# Side-chain changes in a nanobody against KstR2

The surface that this nanobody covered on KstR2, an HTH-type transcriptional repressor from Micrococcaceae, comprised the N-terminal loop, the helix that follows it and part of a helix further along the chain. It offered a mixture of nonpolar, basic and acidic side chains. All structures described here were computed, so every effect on binding should be read as a prediction rather than a measurement.

Target sequence: MAIRGSYAKGIAKRAEILDVALEVFATEGYRGTSLRKVASLCNLSLAGVMHYFESKEDLLVQILRRRDDANTIAGTTEEQEDAFAAALGRGPSEPGLVALYVTMAAAAANPEHPAAAYFQERNAKLMELSVDSYYKDKHQPGAEELDYFRAMARVILAAADGLQLRWLVDPSVDVAGDIKLLTKATRESMSLKLKQWAPASE

Starting nanobody: EVQLVESGGGLVQPGRSLTLSCAASGFTFGSNAMGWYRQAPGKQRELVAAIDGDFKVYADSVKGRFTISRDNAKNSIYLQMNSLRPEDTALYYCARISRSPSPQDDVWGQGTQVTVSS

The predicted pose of the binder on its target:
Amino acid sequence: MAIRGSYAKGIAKRAEILDVALEVFATEGYRGTSLRKVASLCNLSLAGVMHYFESKEDLLVQILRRRDDANTIAGTTEEQEDAFAAALGRGPSEPGLVALYVTMAAAAANPEHPAAAYFQERNAKLMELSVDSYYKDKHQPGAEELDYFRAMARVILAAADGLQLRWLVDPSVDVAGDIKLLTKATRESMSLKLKQWAPASE
Amino acid sequence: EVQLVESGGGLVQPGRSLTLSCAASGFTFGSNAMGWYRQAPGKQRELVAAIDGDFKVYADSVKGRFTISRDNAKNSIYLQMNSLRPEDTALYYCARISRSPSPQDDVWGQGTQVTVSS
Repeated sequence: MAIRGSYAKGIAKRAEILDVALEVFATEGYRGTSLRKVASLCNLSLAGVMHYFESKEDLLVQILRRRDDANTIAGTTEEQEDAFAAALGRGPSEPGLVALYVTMAAAAANPEHPAAAYFQERNAKLMELSVDSYYKDKHQPGAEELDYFRAMARVILAAADGLQLRWLVDPSVDVAGDIKLLTKATRESMSLKLKQWAPASE
Repeated sequence: EVQLVESGGGLVQPGRSLTLSCAASGFTFGSNAMGWYRQAPGKQRELVAAIDGDFKVYADSVKGRFTISRDNAKNSIYLQMNSLRPEDTALYYCARISRSPSPQDDVWGQGTQVTVSS
């Protein structure tokens, strides 16, 4: 019978903490009482929970990483992009995680904060998915076309962050619907620009 | 059904490198901790490396030489093995590490053989 070593026990307990934190934070958001509830549900003291993380700031970022991992599905780059887009539609049912996301997005402006690396990596990943998904089965874009596409994708990513912030203030904001509208508009803009980059044709 | 399929094993000389791969199916890959175990003849199976999200742990015997990574889009984990030594010779298993405290809920692949000899 295999015996789980100390490394595997640590990994398993850390995973439990993050999964419990996702559930608790989805409705309650980050508060001192929320972390104590996570600890209680994991049969740990608050100090015991913090043993698995470098800091409270690290724990908060790791909750967001766990959320991203839970939203990732196996599949084509298009299917993966669609899964992340669908996650925006789940924000209203997870208001505490939206609030955490927005708070960490602002904290990422400090390069010493763990959120800085997280958002840099996340944004690069989402950009790469967008490029790969759009240009699947299309001609390889030249540099000017690719730069234009990346600028538009960056605007969409920024708008998603900003719309989540606005939703926290005004719950009537339709984050997913507004992003869908913006995406449609930018795809139409790409169609017009493609005429400028197309080979001479009749 | 849950499946874990290892590949990339082989015979190599000491000091050389190998990369192991594990393709997973039948479960939500991105929300599960994954690991590499190894078992040498006559020895108990031991954890080599594990990964959960971006968090990684390594057995002391492989730190600095082995690197675990994952690609959730491909439902895969990898083990880059550098500076291989004869004592690294073993059958290497991919595993899904259960959140439960009981190892019986862990899931295992069939293993891929790594042999390091002159």

Residues are numbered sequentially along each chain, without an antibody numbering scheme. Each mutant was made from, and compared with, the best design at that point, called the parent.

1. Changing serine 100 to asparagine in CDR3 left predicted binding about the same, and the parent was kept. Both residues formed a backbone hydrogen bond with the target's Arg4, which may explain why the side chain mattered little. The binder's Thr28 and Ser31 gained contacts with target Ala70 and Arg66, respectively, to no net benefit.

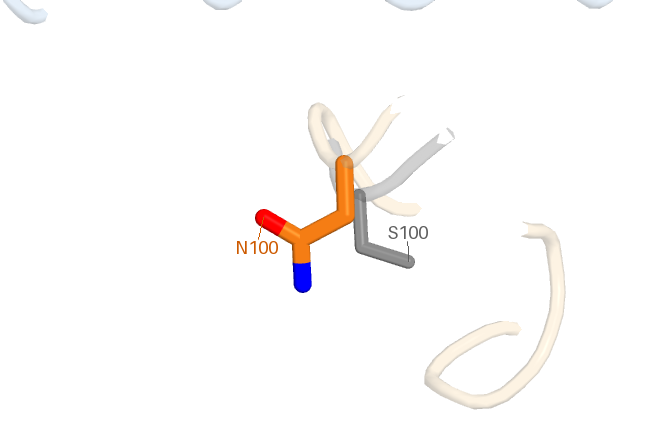
Serine 100 to asparagine is shown with the old side chain gray and the new one orange; target residues are blue in close-ups, but none is near enough to appear here. These views use one predicted model apiece and draw its polar contacts as dashes; the text counts only contacts that most of the models share.

2. Aspartate 54 to glutamate, in CDR2, came out about level in the prediction and was not carried forward. Asp54 had formed a salt bridge with the target's Arg65. Glutamate offers the same charge on a longer arm, but its placement was too uncertain to tell whether the bridge survived.

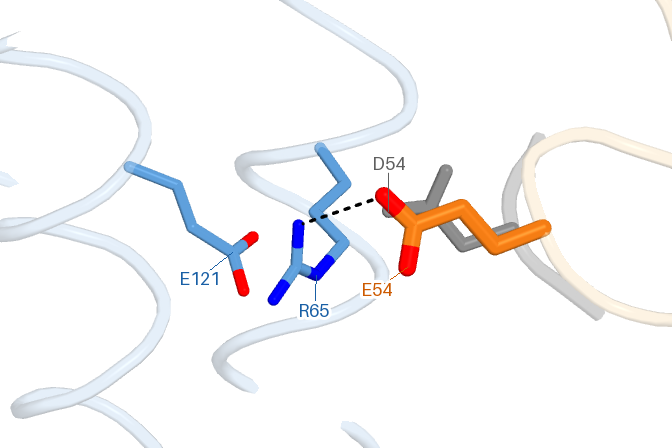
Aspartate 54 to glutamate is shown with target Arg65 and Glu121.

3. The CDR1 mutation alanine 33 to lysine underperformed in silico. The small alanine had only grazed the target's Ile11, and the mutant could not be positioned reliably. A long, charged side chain was probably hard to accommodate so close to a nonpolar part of the helix.

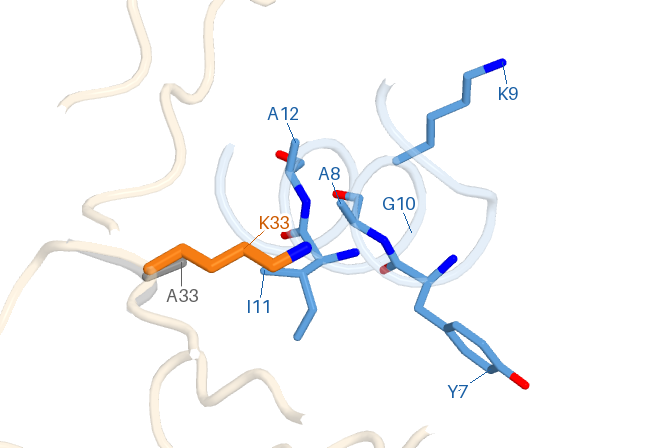
Alanine 33 to lysine is laid onto the parent's pose, with target Tyr7, Ala8, Lys9, Gly10, Ile11 and Ala12.

4. Mutating aspartate 52 to phenylalanine in CDR2 gave a nanobody predicted to bind more weakly. Asp52 had formed salt bridges with the target's Arg14 and Arg66. The new ring's contacts remained unclear, but phenylalanine cannot balance the charge of these arginines, so the loss of the bridges was a likely cause.

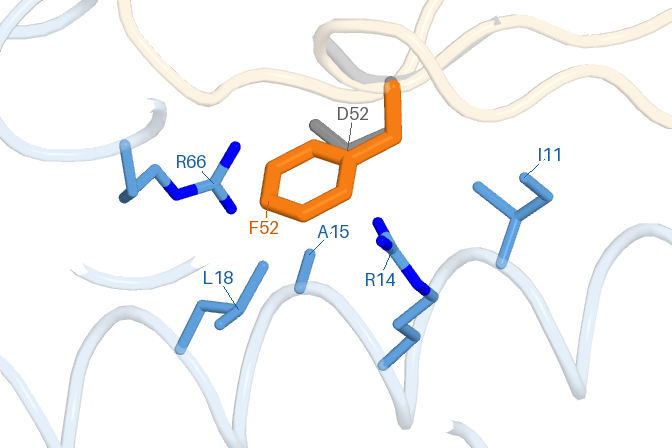
Aspartate 52 to phenylalanine is overlaid on the parent's pose, beside target Ile11, Arg14, Ala15, Leu18 and Arg66.

5. Arginine 99 to phenylalanine, in CDR3, came out behind in the prediction. Arg99 had rested against the target's Asp19 and formed a salt bridge with it, although it also lay near the like charge of target Arg66. No dependable arrangement emerged for the mutant. The result suggested that the bridge was worth more than any relief from that repulsion.

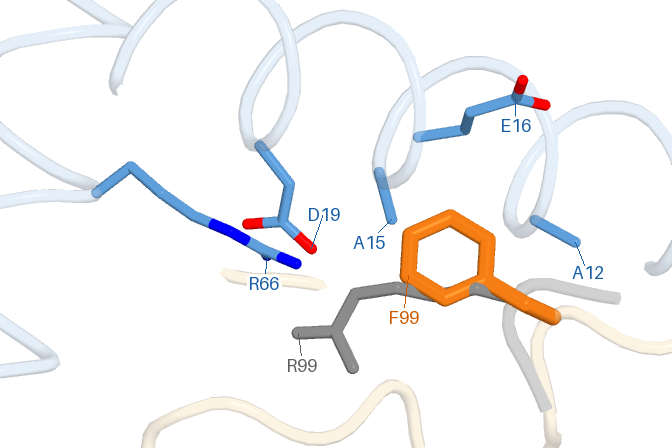
Arginine 99 to phenylalanine is shown with target Ala12, Ala15, Glu16, Asp19 and Arg66.

6. With the mutation aspartate 54 to proline, the nanobody underperformed in silico. Its binding geometry was uncertain, but proline lacks the charge that had paired with the target's Arg65, and it also restricts the backbone. Since glutamate had been tolerated here, either the missing acid or a distorted CDR2 could have been responsible.

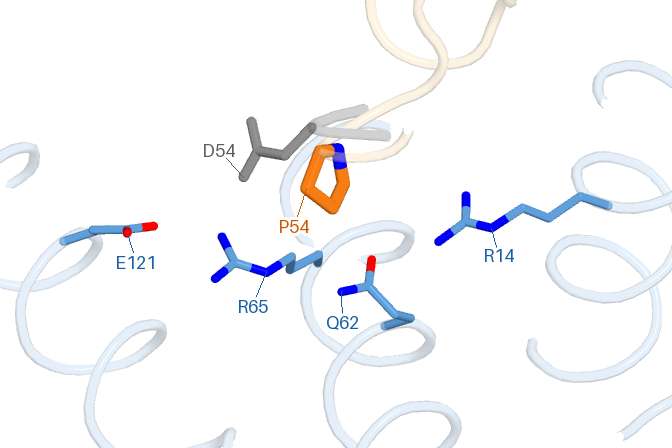
Aspartate 54 to proline is laid onto the parent's pose, with target Arg14, Gln62, Arg65 and Glu121.

7. Proline 103 to aspartate, in CDR3, came out ahead in the prediction, and this mutant became the parent. Pro103 had lain against the target's Arg4, whereas Asp103 only brushed that residue and target Ala2. The binder's Val57 also lost its contact with target Ile11, so the contacts alone did not explain the gain. A negative charge near the arginine, or a less constrained loop, may have helped.

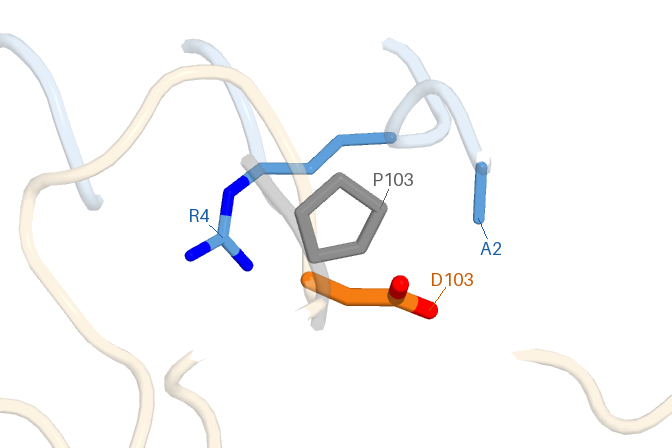
Proline 103 to aspartate is shown beside target Ala2 and Arg4.

8. The mutant carrying glycine 30 to phenylalanine in CDR1 was predicted to bind more weakly. Gly30 had just reached the target's Asp69; the ring instead made glancing contact with target Arg65, Glu121 and Lys125, and the nanobody shifted on the surface. The binder's Ser31, Tyr37 and Gln44 found new partners, but CDR2 lost ground. Its Asp52 gave up the salt bridge to target Arg66 and the contact with Ile11, and its Asp54 no longer lay against target Arg65. Those losses apparently outweighed the gains.

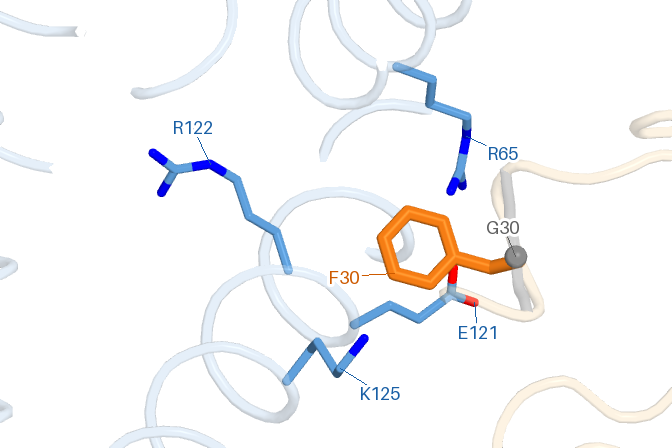
Glycine 30 to phenylalanine is shown with the parent laid onto the new pose, near target Arg65, Glu121, Arg122 and Lys125.

9. Phenylalanine 55 to tyrosine, in CDR2, outperformed the parent in silico and was carried forward with Asp103. Both rings sat against the target's Ile11 and Arg14. Elsewhere, the binder's Asp54 gained a hydrogen bond to target Gln62, while its Arg99 lost close packing with target Asp19 but kept the salt bridge. Tyrosine preserves the aromatic face and adds a hydroxyl, which may have suited a spot where nonpolar and charged surfaces meet.

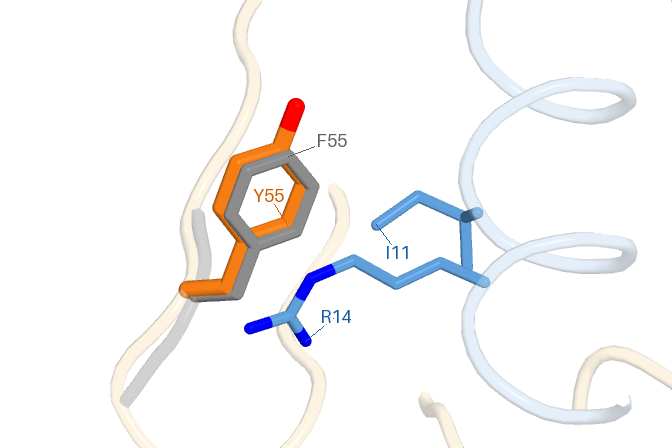
Phenylalanine 55 to tyrosine is shown with target Ile11 and Arg14.

10. Changing aspartate 106 to glutamate in CDR3 put the mutant behind in the prediction. Asp106 had formed a salt bridge with the target's Arg4, but Glu106 made no consistent contact with the target. As the charge was unchanged, the bridge seemed to depend on the geometry of the shorter side chain.

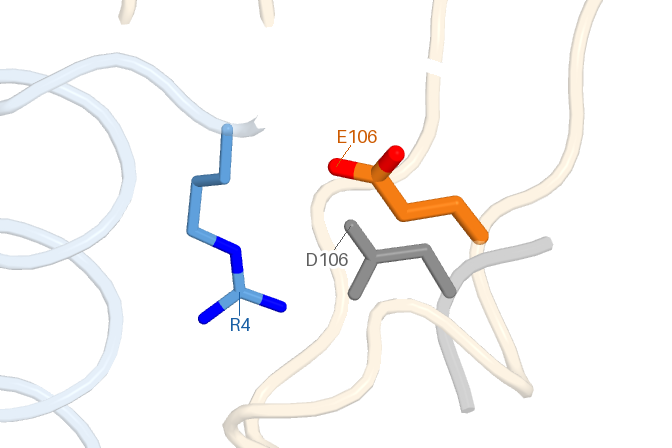
Aspartate 106 to glutamate is shown with target Arg4.

11. Serine 31 to leucine, in CDR1, underperformed in silico. Serine had made only light contact with the target's Arg66 and Asp69. Leucine settled against target Arg66 and Ala70 and formed a backbone hydrogen bond with that arginine. These added contacts did not account for the result, a reminder that a fuller interface need not be a more favorable one.

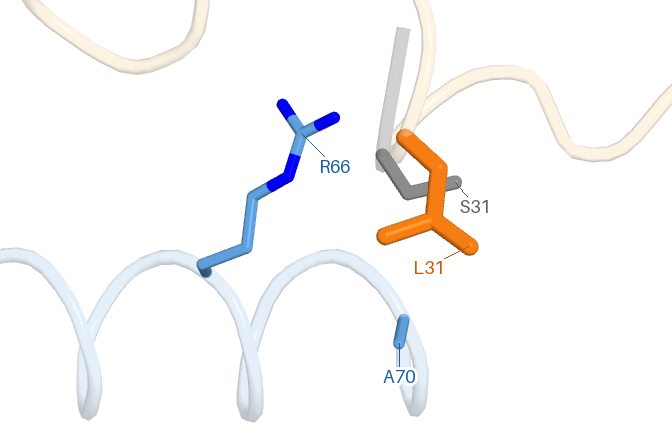
Serine 31 to leucine is shown beside target Arg66 and Ala70.

12. After the mutation arginine 99 to glycine, the nanobody was predicted to bind far more weakly. The model gave no trustworthy placement, but glycine has no side chain to replace the salt bridge with the target's Asp19. It may also have left a gap and loosened CDR3, which would fit a larger penalty than that of phenylalanine.

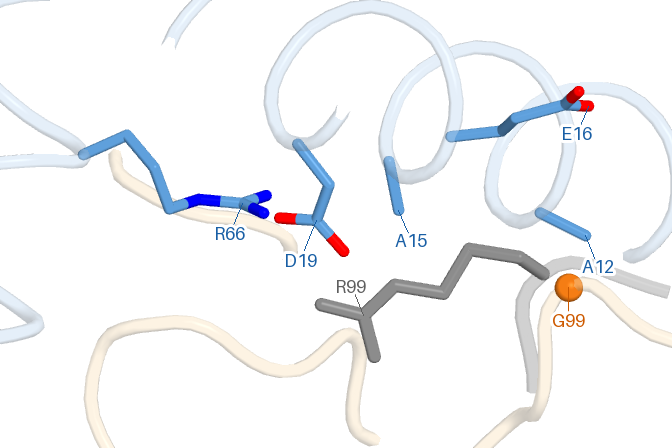
Arginine 99 to glycine is overlaid on the parent's pose, with target Ala12, Ala15, Glu16, Asp19 and Arg66.

13. Asparagine 32 to tyrosine, in CDR1, gave a mutant predicted to bind more tightly, and Tyr32 joined Tyr55 and Asp103 in the parent. Neither the old nor the new residue made lasting contact with the target. The neighboring binder residue Ala33, however, now nestled against target Ile11. The benefit may therefore have been indirect, with the ring helping to position the loop.

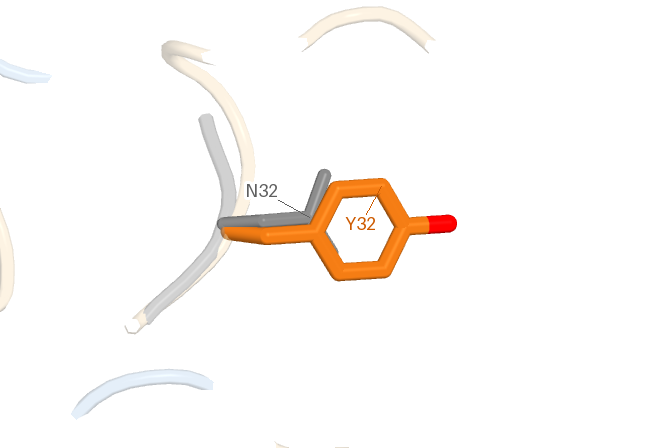
Asparagine 32 to tyrosine is shown with no target residue close enough to be drawn.

14. The CDR3 mutation serine 102 to aspartate came out behind in the prediction. Ser102 had formed a backbone hydrogen bond with the target's Arg4, whereas Asp102 had no stable partner on the target. The binder's Gln104 also lost contact with target Met1, although its Arg99 regained packing against target Asp19. A further acid beside the binder's Asp103 may have disturbed the loop's shape.

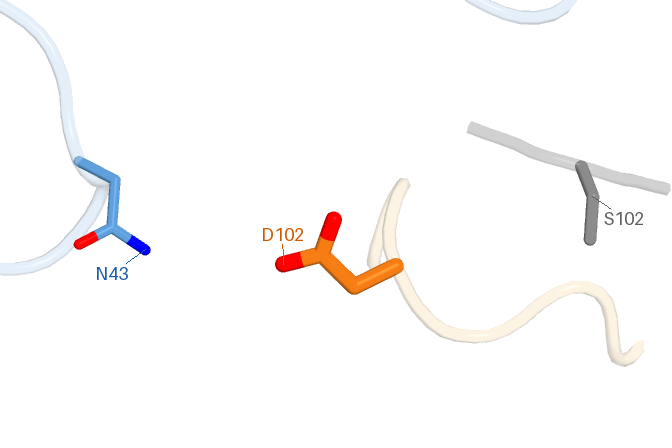
Serine 102 to aspartate is shown with the parent laid onto the new pose, together with target Asn43.

15. Arginine 99 to glutamate underperformed by a wide margin in silico. In the parent, Arg99 lay along the target's Ala15 and Glu16 and formed its salt bridge with Asp19. The mutant's placement was unreliable, but reversing the charge would be expected to turn attraction to this acidic patch into repulsion. The nearby target Arg66 apparently could not compensate.

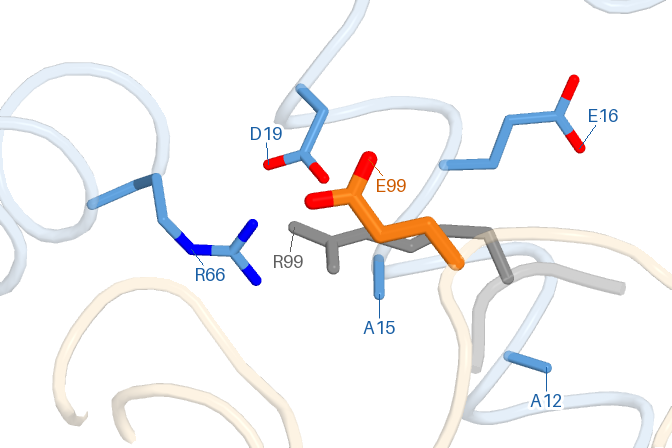
Arginine 99 to glutamate is laid onto the parent's pose, with target Ala12, Ala15, Glu16, Asp19 and Arg66.

16. The mutant with serine 98 to threonine in CDR3 was predicted to bind more weakly. Ser98 had held the target's Arg4 through both backbone and side-chain hydrogen bonds; Thr98 lost these and merely skimmed target Ala12. The binder's Asp60 lost its hydrogen bond to target Tyr7 and its Gln104 parted from target Met1, though its Arg99 again pressed against target Asp19. Threonine keeps the hydroxyl, so its extra methyl group probably upset the local fit.

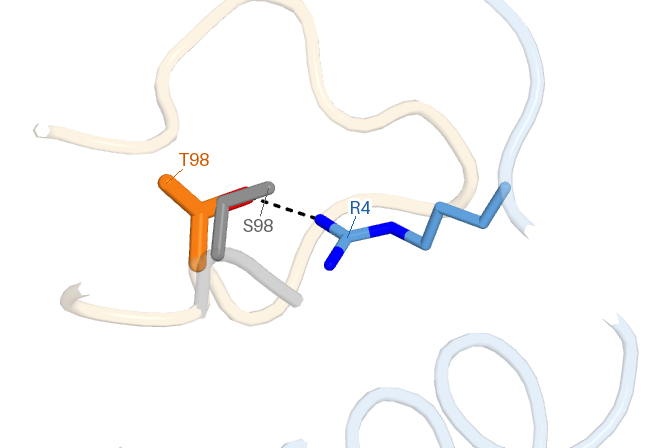
Serine 98 to threonine is shown with target Arg4.

The best design overall combined asparagine 32 to tyrosine, phenylalanine 55 to tyrosine and proline 103 to aspartate. It came out far ahead of the starting nanobody in the prediction, and its interface was modeled with moderate confidence.

Final nanobody: EVQLVESGGGLVQPGRSLTLSCAASGFTFGSYAMGWYRQAPGKQRELVAAIDGDYKVYADSVKGRFTISRDNAKNSIYLQMNSLRPEDTALYYCARISRSPSDQDDVWGQGTQVTVSS

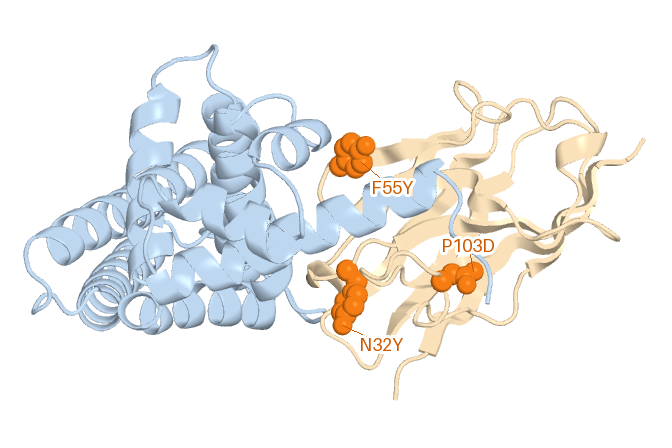
The whole final complex is shown with the target pale blue, the binder pale orange and the side chains that differ from the start as orange spheres.

Against this target, the predictions favored a binder that surrounded the target's Ile11 and matched the charges on either side of it. The binder's Ala33, Ala50, Tyr55 and Ile97 supplied the nonpolar cover, with a small residue preferred at 33 and tyrosine at 55. Tyrosine at 32 seemed to help from outside the interface. For charge pairing, the predictions favored aspartate at 52 facing target Arg14 and Arg66, either acid at 54 near target Arg65, and arginine at 99 facing target Asp19.

Around the target's Arg4, they favored serines at binder positions 98 and 102, serine or asparagine at 100, and aspartates at 103 and 106. They disfavored replacing the binder's Arg99, especially with glycine or glutamate, removing the CDR2 acids, and introducing phenylalanine at 30, leucine at 31 or lysine at 33. Even modest changes near target Arg4 carried a predicted cost: a branched residue at 98, an acid at 102 or a longer acid at 106.